Engineering an antibody Fv against a DUF982 protein

The target was a DUF982 domain-containing protein from Mesorhizobium, with this sequence: MTAFMPVTLRFCDNKTMLVGSVADAAMALRHQWPDKTAPGYLEAARLVRLAVEGTCCPRPAFEAFREAARQQGILVAKPRSRAHEWLDAAASP

The starting antibody Fv had a heavy chain (HC) and a light chain (LC), each numbered sequentially: VH: QVQLVQSGAEVKKPGASVKVSCKAFGYTFTSYYIHWVRQAPGQGLEWVGWIDPKDGNTKYAQKFQGRVTMTRDTSISTAYMELSRLRSDDTAVYYCARVNYSESFKPMDVWGQGTMVTVSS VL: DIQMTQSPSSVSASVGDRVTIACRASQDIVFFLNWYQQRPGKAPQLLIYAADKLQSGVPSRFSGSGSGTDFTLTINSLQPEDFATYYCQQDGIEPPTFGGGTKLEIK

The predicted pose of the binder on its target:
């Protein structure tokens, strides 16, 4: 099982999901997306199916899925902890 | 062993309401959406809506919006569909079916036996 | 809403025949296409999901194919218990929608 840097999605019904694998992506595809007719969504669905079935390439599938989520505005920035905020502040130019 | 058992047949007059139950056995009730599908005598299948038993969220087909209410009682693993302001063209068999969105692409894999609702004056 | 068009609406066939049923979606649904069998007086039963995946317990004489907008259910070597009505259904885009059905009758 290939794991990726997780992303958080917020769907049109305000449900959220943490997606870090092609198995997670497969489940997310059936949630409430803004537009399931969009070319990016359809391509992501095809690639994710192939990856889950072991026929091809988990990374291109996950990248296509993430891009589809980004294009539809459902990709949510990870909530920050106080420690995380501190680290970001320390790293600023 | 996995099954959905629905309430018995109903005869109603126009303008009344009907509430159909769908009790789940042999699986974790909150892990599956419950879809409702109806079939008028001699006709095809028509989607009515779904409920997510975990949080009670619902979605209804446009033609039923404002007349249908789907609820559930997780303590008894039971989903309900209530249809109000009944008309004769609501006469149909009403099915519940489960869908698991947590795993694979499987659709309605288990159906209830159906509940006949007859609307006549 | 996605319109699902099935053809033919009915077909007569004999035991042992090969039968093909078509289903067309009004727009691209990739592979989110399912097939159900309904015997008279019974609830529908899942046969095929995701265009070509056989549901557990379904005989291998059933197969599905297609992607995009054009899909096919094939029954090889028809058996007496296969005389029923068959429905395609898409669940790629809400609301899920069904085809009009194909009634398979004994010749």
């Amino acid at each position: 099982m290939t794991a990726f840097m997780p992303v958080t999605l917020r769907f049109c019904d305000n449900k959220t999901m943490l997606v870090g694998s092609v198995a997670d992506a497969a489940m997310a595809l059936r949630h409430q997306w803004p537009d399931k007719t969009a070319p990016g969504y359809l391509e992501a669905a095809r690639l994710v199916r192939l990856a889950v079935e072991g026929t091809c390439c988990p990374r291109p599938a996950f990248e296509a899925f993430r891009e589809a989520a980004r294009q539809q505005g459902i990709l949510v920035a990870k909530p920050r902890s106080r420690a995380h905020e501190w680290l970001d502040a320390a790293a600023s130019p | 062993q996995v099954q959905l058992v629905q309430s018995g047949a109903e005869v109603k007059k126009p303008g009344a309401s009907v509430k159909v139950s769908c009790k789940a056995f042999g699986y974790t009730f909150t892990s599956y959406y419950i879809h409702w599908v109806r079939q008028a005598p001699g006709q095809g299948l028509e989607w009515v809506g779904w409920i997510d038993p975990k949080d009670g969220n619902t979605k209804y087909a446009q033609k039923f919006q404002g007349r249908v209410t789907m609820t559930r009682d997780t303590s008894i693993s039971t989903a309900y569909m209530e249809l109000s302001r009944l008309r004769s063209d609501d006469t149909a068999v009403y099915y519940c079916a489960r869908v698991n969105y947590s795993e694979s692409f499987k659709p309605m894999d288990v159906w209830g036996q159906g509940t006949m609702v007859t609307v006549s004056s | 809403d996605i319109q699902m068009t099935q053809s033919p609406s009915s077909v007569s066939a004999s035991v042992g025949d090969r039968v093909t049923i078509a289903c067309r979606a009004s727009q691209d649904i990739v592979f989110f296409l399912n097939w159900y069998q309904q015997r008279p007086g019974k609830a529908p039963q899942l046969l095929i999901y995701a265009a070509d995946k056989l549901q557990s317990g379904v005989p291998s004489r059933f197969s599905g194919s297609g992607s995009g907008t054009d899909f096919t259910l094939t029954i090889n070597s028809l058996q007496p218990e296969d005389f029923a009505t068959y429905y395609c259904q898409q669940d790629g885009i809400e609301p899920p929608t069904f085809g009009g059905g194909t009634k398979l009758e004994i010749k």

All structures and binding effects described here were predicted by computation, and none was measured in a laboratory.

The first design made the replacement LC D91W in CDR-L3, where the aspartate had formed a salt bridge with target R30. Predicted binding dropped relative to the starting Fv, which remained the baseline. The variant could not be placed reliably on the target, so its contacts were unknown. In these surroundings, the bulky, neutral tryptophan probably did not make up for the lost charge pair.

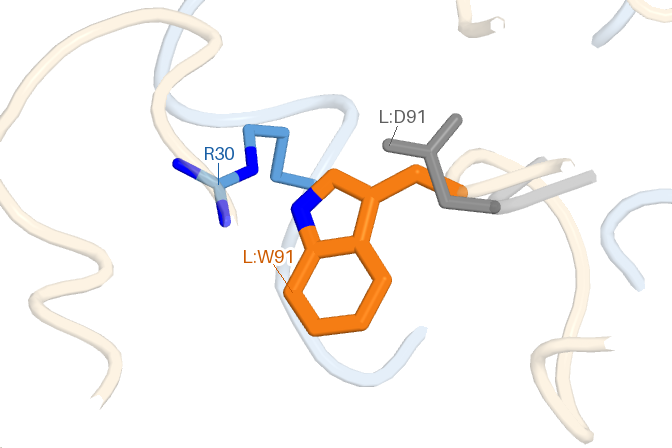
LC D91W is shown near target R30, with the old side chain in gray, the new one in orange and the target residue in blue. Dashes in these pictures mark polar contacts in a single prediction; the text counts only contacts that most of the models share.

The second design combined LC V30M and LC D52E. The valine, in CDR-L1, had rested against target L42 and R46, and the aspartate, in CDR-L2, had formed a salt bridge with target R49. The mutant was expected to bind less avidly than the baseline and was set aside. No trustworthy model of the complex emerged. Both replacements lengthened a side chain while keeping its character, which suggested a problem of fit, though neither could be blamed individually.

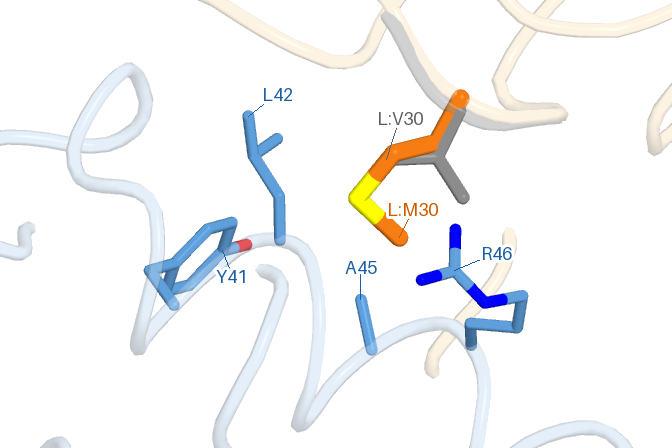
LC V30M is shown with target Y41, L42, A45 and R46, with the variant superimposed on the baseline pose.

The third design reversed a charge in CDR-H3 with HC E103R. The glutamate had only grazed target M27. In simulations, the variant was predicted to bind less favorably than the baseline and was not kept. Its position on the target was uncertain, and so faint an original contact did not explain the loss. Repulsion from target arginines such as R30 was one possibility.

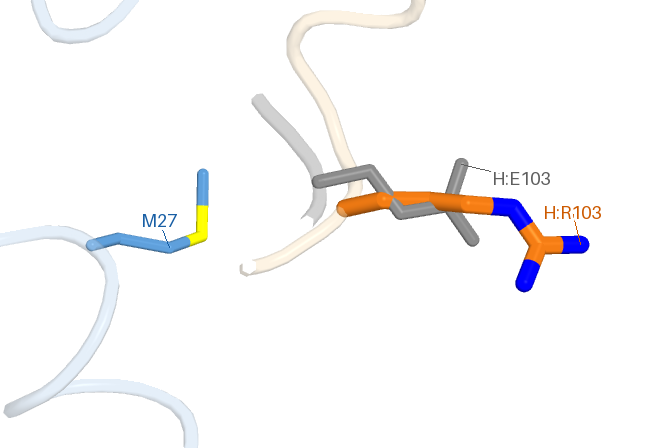
HC E103R is shown beside target M27.

The fourth design introduced LC K53H in CDR-L2. The lysine had formed a salt bridge with target E53 while lying near the similarly charged target R49. Computed binding fell, and the baseline stood. The modelling gave no dependable arrangement of the complex. Histidine is shorter than lysine and mostly uncharged at neutral pH, so losing the salt bridge may have cost more than relieving the repulsion gained.

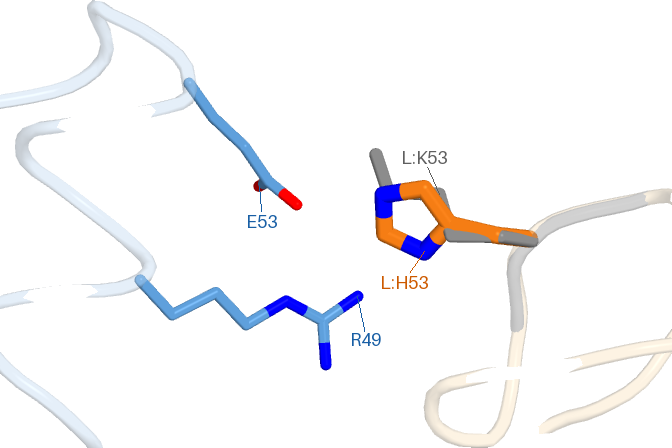
LC K53H is shown with target R49 and E53, with the variant overlaid on the baseline pose.

The fifth design shortened an acidic side chain in CDR-L3 with LC E94D. The glutamate had made a hydrogen bond to target Q32. The mutant was predicted to bind far more avidly, and it became the new baseline. The aspartate only brushed target Q32, so the contacts did not account for the gain. Possibly the shorter, less flexible side chain suited the loop better while preserving its negative charge.

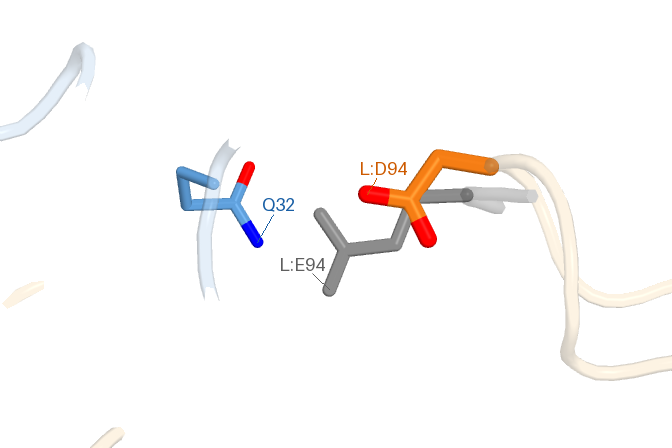
LC E94D is shown beside target Q32.

The sixth design paired HC D52K with LC D28Y. In the baseline, HC D52 in CDR-H2 had formed a salt bridge with target K15, while LC D28 in CDR-L1 had lain against target L42 and paired with the charge of target R46. In simulations, the variant was predicted to bind far less favorably and was discarded. Its binding geometry could not be established. Removing both acids and placing a lysine near target K15 probably spoiled the charge complementarity, although the share of each replacement was unknown.

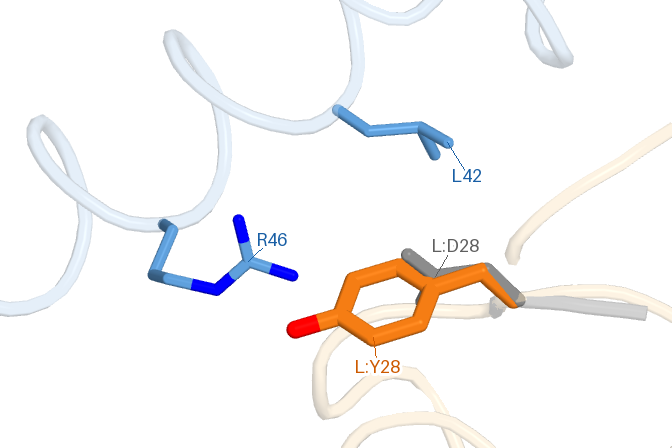
LC D28Y is shown with target L42 and R46, with the variant superimposed on the baseline pose.

The seventh design removed a hydroxyl group from CDR-H3 with HC S104A. The serine had made marginal contact with target R30. Predicted binding dropped, leaving the baseline unchanged. The alanine settled against target A26 and made a backbone hydrogen bond to target R30, but HC Y101 lost its packing against target R30, and HC F105 its packing against target A26. The local gains apparently did not repay the loss of these aromatic contacts.

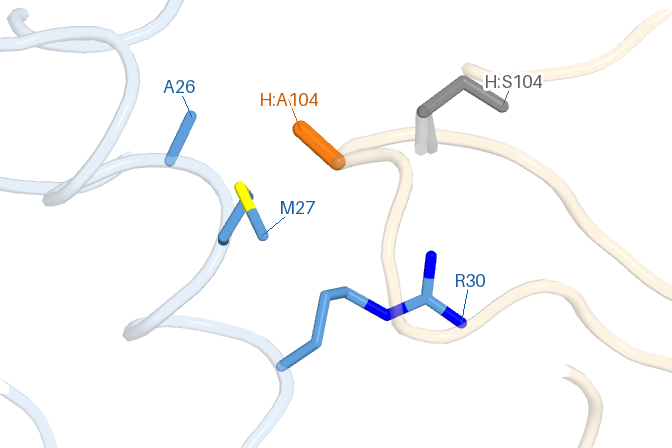
HC S104A is shown with target A26, M27 and R30.

The eighth design combined HC Y32S in CDR-H1 with HC Y101P in CDR-H3. The first tyrosine had no persistent contact with the target, whereas the second had leaned on target R30. The mutant was expected to bind less avidly than the baseline and was not retained. The serine remained unengaged, and the proline only skimmed target M27. Contacts around target R30 rearranged, and HC F105 lost its contact with target A26. Exchanging an aromatic ring for a backbone-constraining proline was a plausible cause, but that replacement was not tested alone.

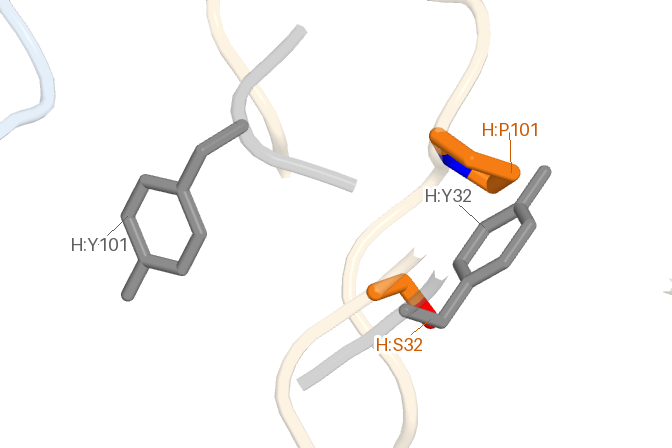
HC Y101P and HC Y32S are shown with the baseline binder overlaid on the new pose and no target residue near enough to draw.

The ninth design added a side chain to CDR-L3 with LC G92L. The glycine had scarcely reached target K36. In simulations, the variant was computed to bind far more favorably, and the baseline now carried both LC E94D and LC G92L. The leucine nestled against target K36 and Y41 and made a backbone hydrogen bond to target K36. Elsewhere, LC K53 gained packing against target E53, and LC I93 lost contact with target T37. The leucine probably filled unused space, burying nonpolar surface against the tyrosine ring and the hydrocarbon portion of the lysine.

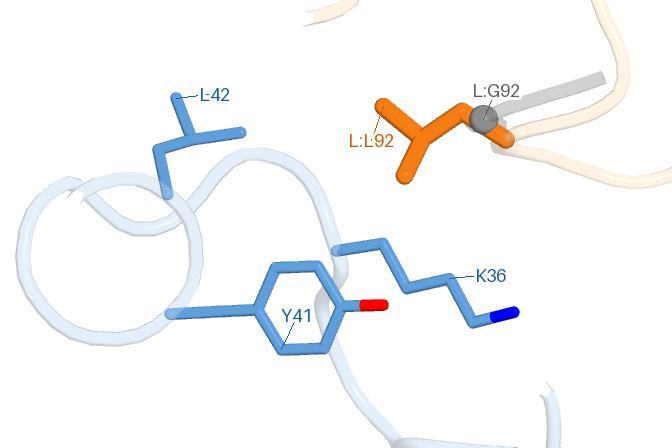
LC G92L is shown with target K36, Y41 and L42.

The tenth design placed an acid in CDR-H3 with HC N100D. The asparagine had lightly touched target R30. Computed binding fell sharply, and the baseline was kept. The aspartate found no lasting partner on the target. A backbone hydrogen bond to target R30 was lost at HC K106 and gained at LC D91, and LC K53 lost its packing against target E53. An unpaired charge is costly to shield from water, which may have contributed.

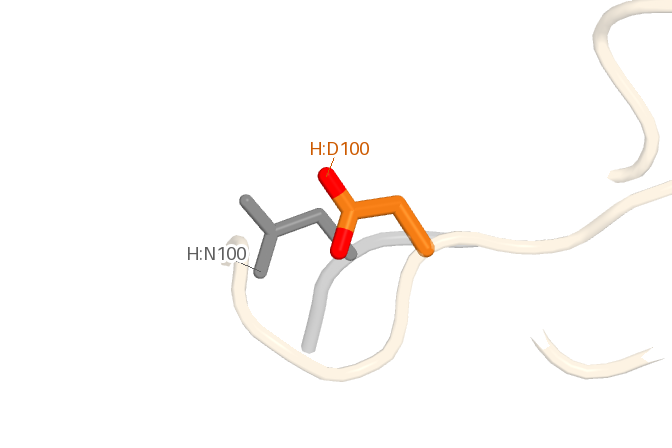
HC N100D is shown with no target residue close enough to draw.

The eleventh design made the replacement LC F31D in CDR-L1, where the phenylalanine had lain against target A45 and R49. The mutant was predicted to bind far less avidly than the baseline and was dropped. The aspartate stayed against target R49 and formed a salt bridge with it, but no longer reached target A45. CDR-H3 contacts also changed: HC F105 traded target R49 for R30, while HC Y101 and HC K106 lost their interactions with target R30. The new charge pair seemed a poor substitute for the broad nonpolar face of the ring.

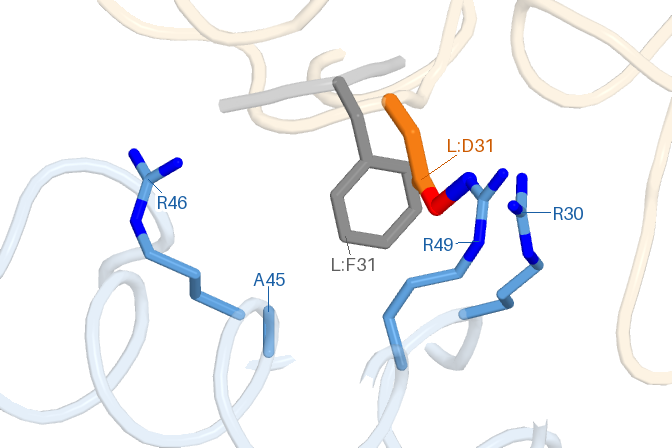
LC F31D is shown with target R30, A45, R46 and R49.

The twelfth design introduced LC D28S, replacing an aspartate that had rested against target L42. In simulations, the variant was predicted to bind far less favorably, so the baseline stood. The serine made only glancing contact with target L42. HC F105 gained a backbone hydrogen bond to target R30 but left target R49, and LC K53 no longer packed against target E53. Reduced contact and the loss of a negative charge near target R46 may both have mattered.

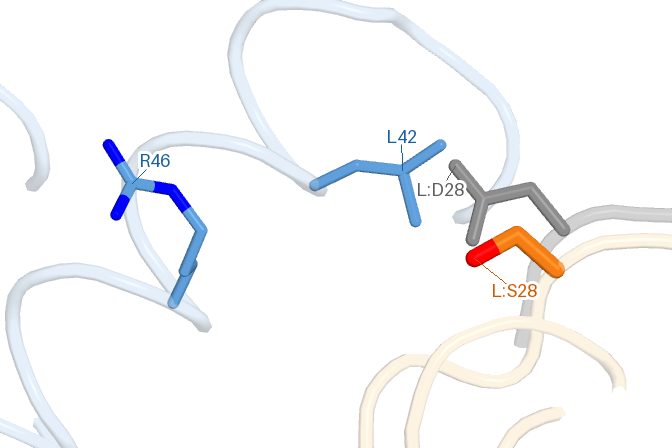
LC D28S is shown with target L42 and R46.

The thirteenth design made the replacement HC P107I in CDR-H3. The proline had just grazed target R30. Predicted binding dropped steeply, and the replacement was not carried forward. The isoleucine had no sustained contact with the target. LC F32 and LC L92 gained some packing, but the salt bridge from HC D55 to target K15 disappeared, as did hydrogen bonds from HC K59 to target Q32 and from LC L92 to target K36. Such scattered changes suggested that the proline helped to hold the binding site in shape.

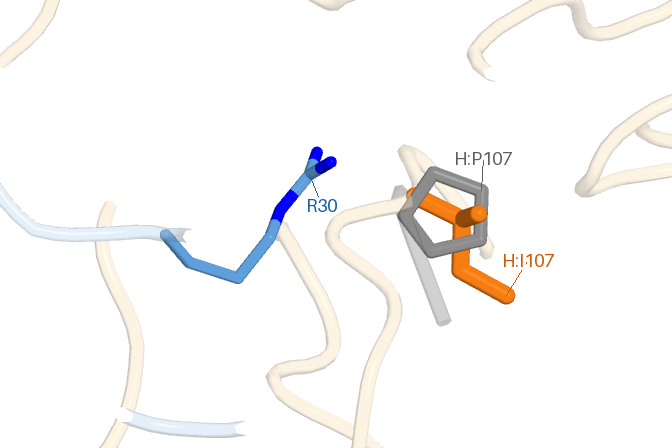
HC P107I is shown near target R30.

The fourteenth design joined HC Y101P to LC I93L. The tyrosine had packed against target R30, and the isoleucine, in CDR-L3, against target K36. The mutant was expected to bind less avidly than the baseline and was set aside. The leucine contacted target K36 and T37, but the proline only brushed target M27 and R30. Hydrogen bonds from HC K59 to target Q32 and from LC L92 to target K36 were lost. Both designs containing HC Y101P had thus fared worse, which cast suspicion on the proline without isolating its effect.

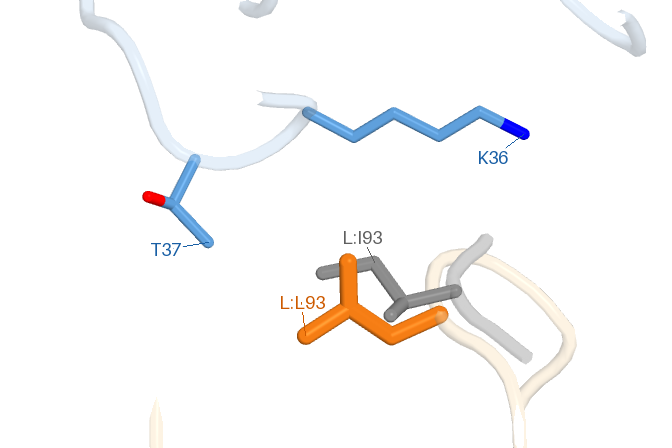
LC I93L is shown with target K36 and T37.

The fifteenth design removed a charge from CDR-H2 with HC K54M. The lysine had made no consistent contact with the target. In simulations, the variant was computed to bind about as favorably as the baseline, which was retained. The methionine was equally unengaged, so this position probably contributed little to the interface.

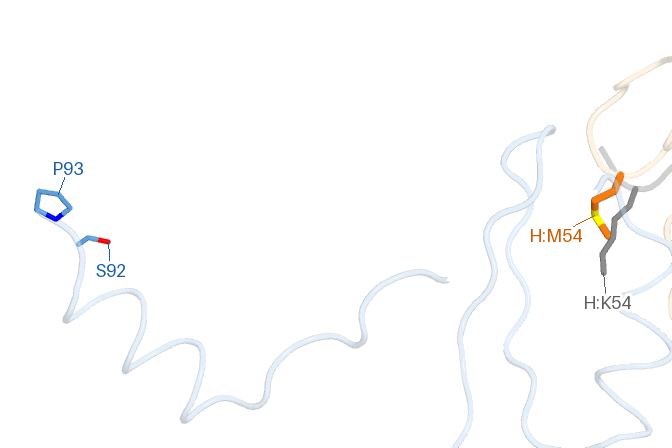
HC K54M is shown with target S92 and P93.

The sixteenth design combined LC D91W and LC P96Y in CDR-L3. The aspartate had formed a salt bridge with target R30, and the proline had no regular contact with the target. Predicted binding rose, and both replacements entered the baseline. The tryptophan made a backbone hydrogen bond to target R30, and the tyrosine lightly touched target R30 and K36. HC W50 now packed against target Q32, and LC F32 against target R30. The backbone hydrogen bond of LC L92 moved from target K36 to target R30, while HC K106 lost its own bond to that arginine. This reorganization probably outweighed the missing salt bridge. Since LC D91W alone had lowered predicted binding in the starting Fv, the different result could have reflected LC P96Y, the earlier loop replacements or both.

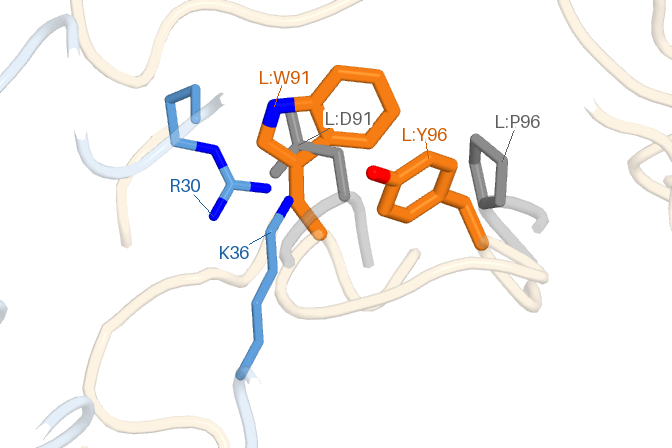
LC D91W and LC P96Y are shown with target R30 and K36.

This design, carrying LC D91W, G92L, E94D and P96Y, was the best overall and was predicted to bind far better than the starting Fv. Its sequence was: VH: QVQLVQSGAEVKKPGASVKVSCKAFGYTFTSYYIHWVRQAPGQGLEWVGWIDPKDGNTKYAQKFQGRVTMTRDTSISTAYMELSRLRSDDTAVYYCARVNYSESFKPMDVWGQGTMVTVSS VL: DIQMTQSPSSVSASVGDRVTIACRASQDIVFFLNWYQQRPGKAPQLLIYAADKLQSGVPSRFSGSGSGTDFTLTINSLQPEDFATYYCQQWLIDPYTFGGGTKLEIK

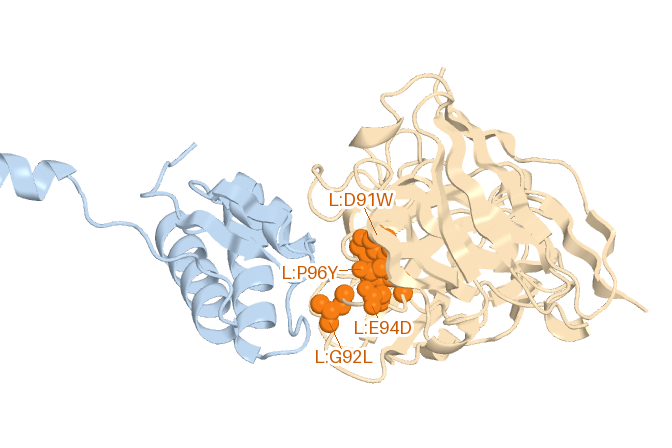
The whole final complex is shown with the target in pale blue, the binder in pale orange and the side chains that differ from the start as orange spheres.

Taken together, the predictions favored a binder that met this largely basic surface with well-placed acids and broad nonpolar side chains. In the final model, HC D52 and D55 paired with target K15, supported by a hydrogen bond from HC Y33. LC D52 paired with target R49, and the basic LC K53 with target E53. Aromatic rings at HC F105, LC F31 and LC F32 together covered target A26, R30, A45 and R49, while LC V30 and LC D28 lay against target L42, with aspartate strongly preferred to serine at the latter position.

All the predicted gains came from CDR-L3. There the models favored a leucine at LC 92 against target K36, Y41 and L42, the shorter acid at LC 94 and, with those in place, tryptophan at LC 91 together with tyrosine at LC 96. They disfavored trading the ring of LC F31 for a charge, breaking salt bridges without compensating contacts, and every replacement tried in CDR-H3, even at positions that hardly met the target.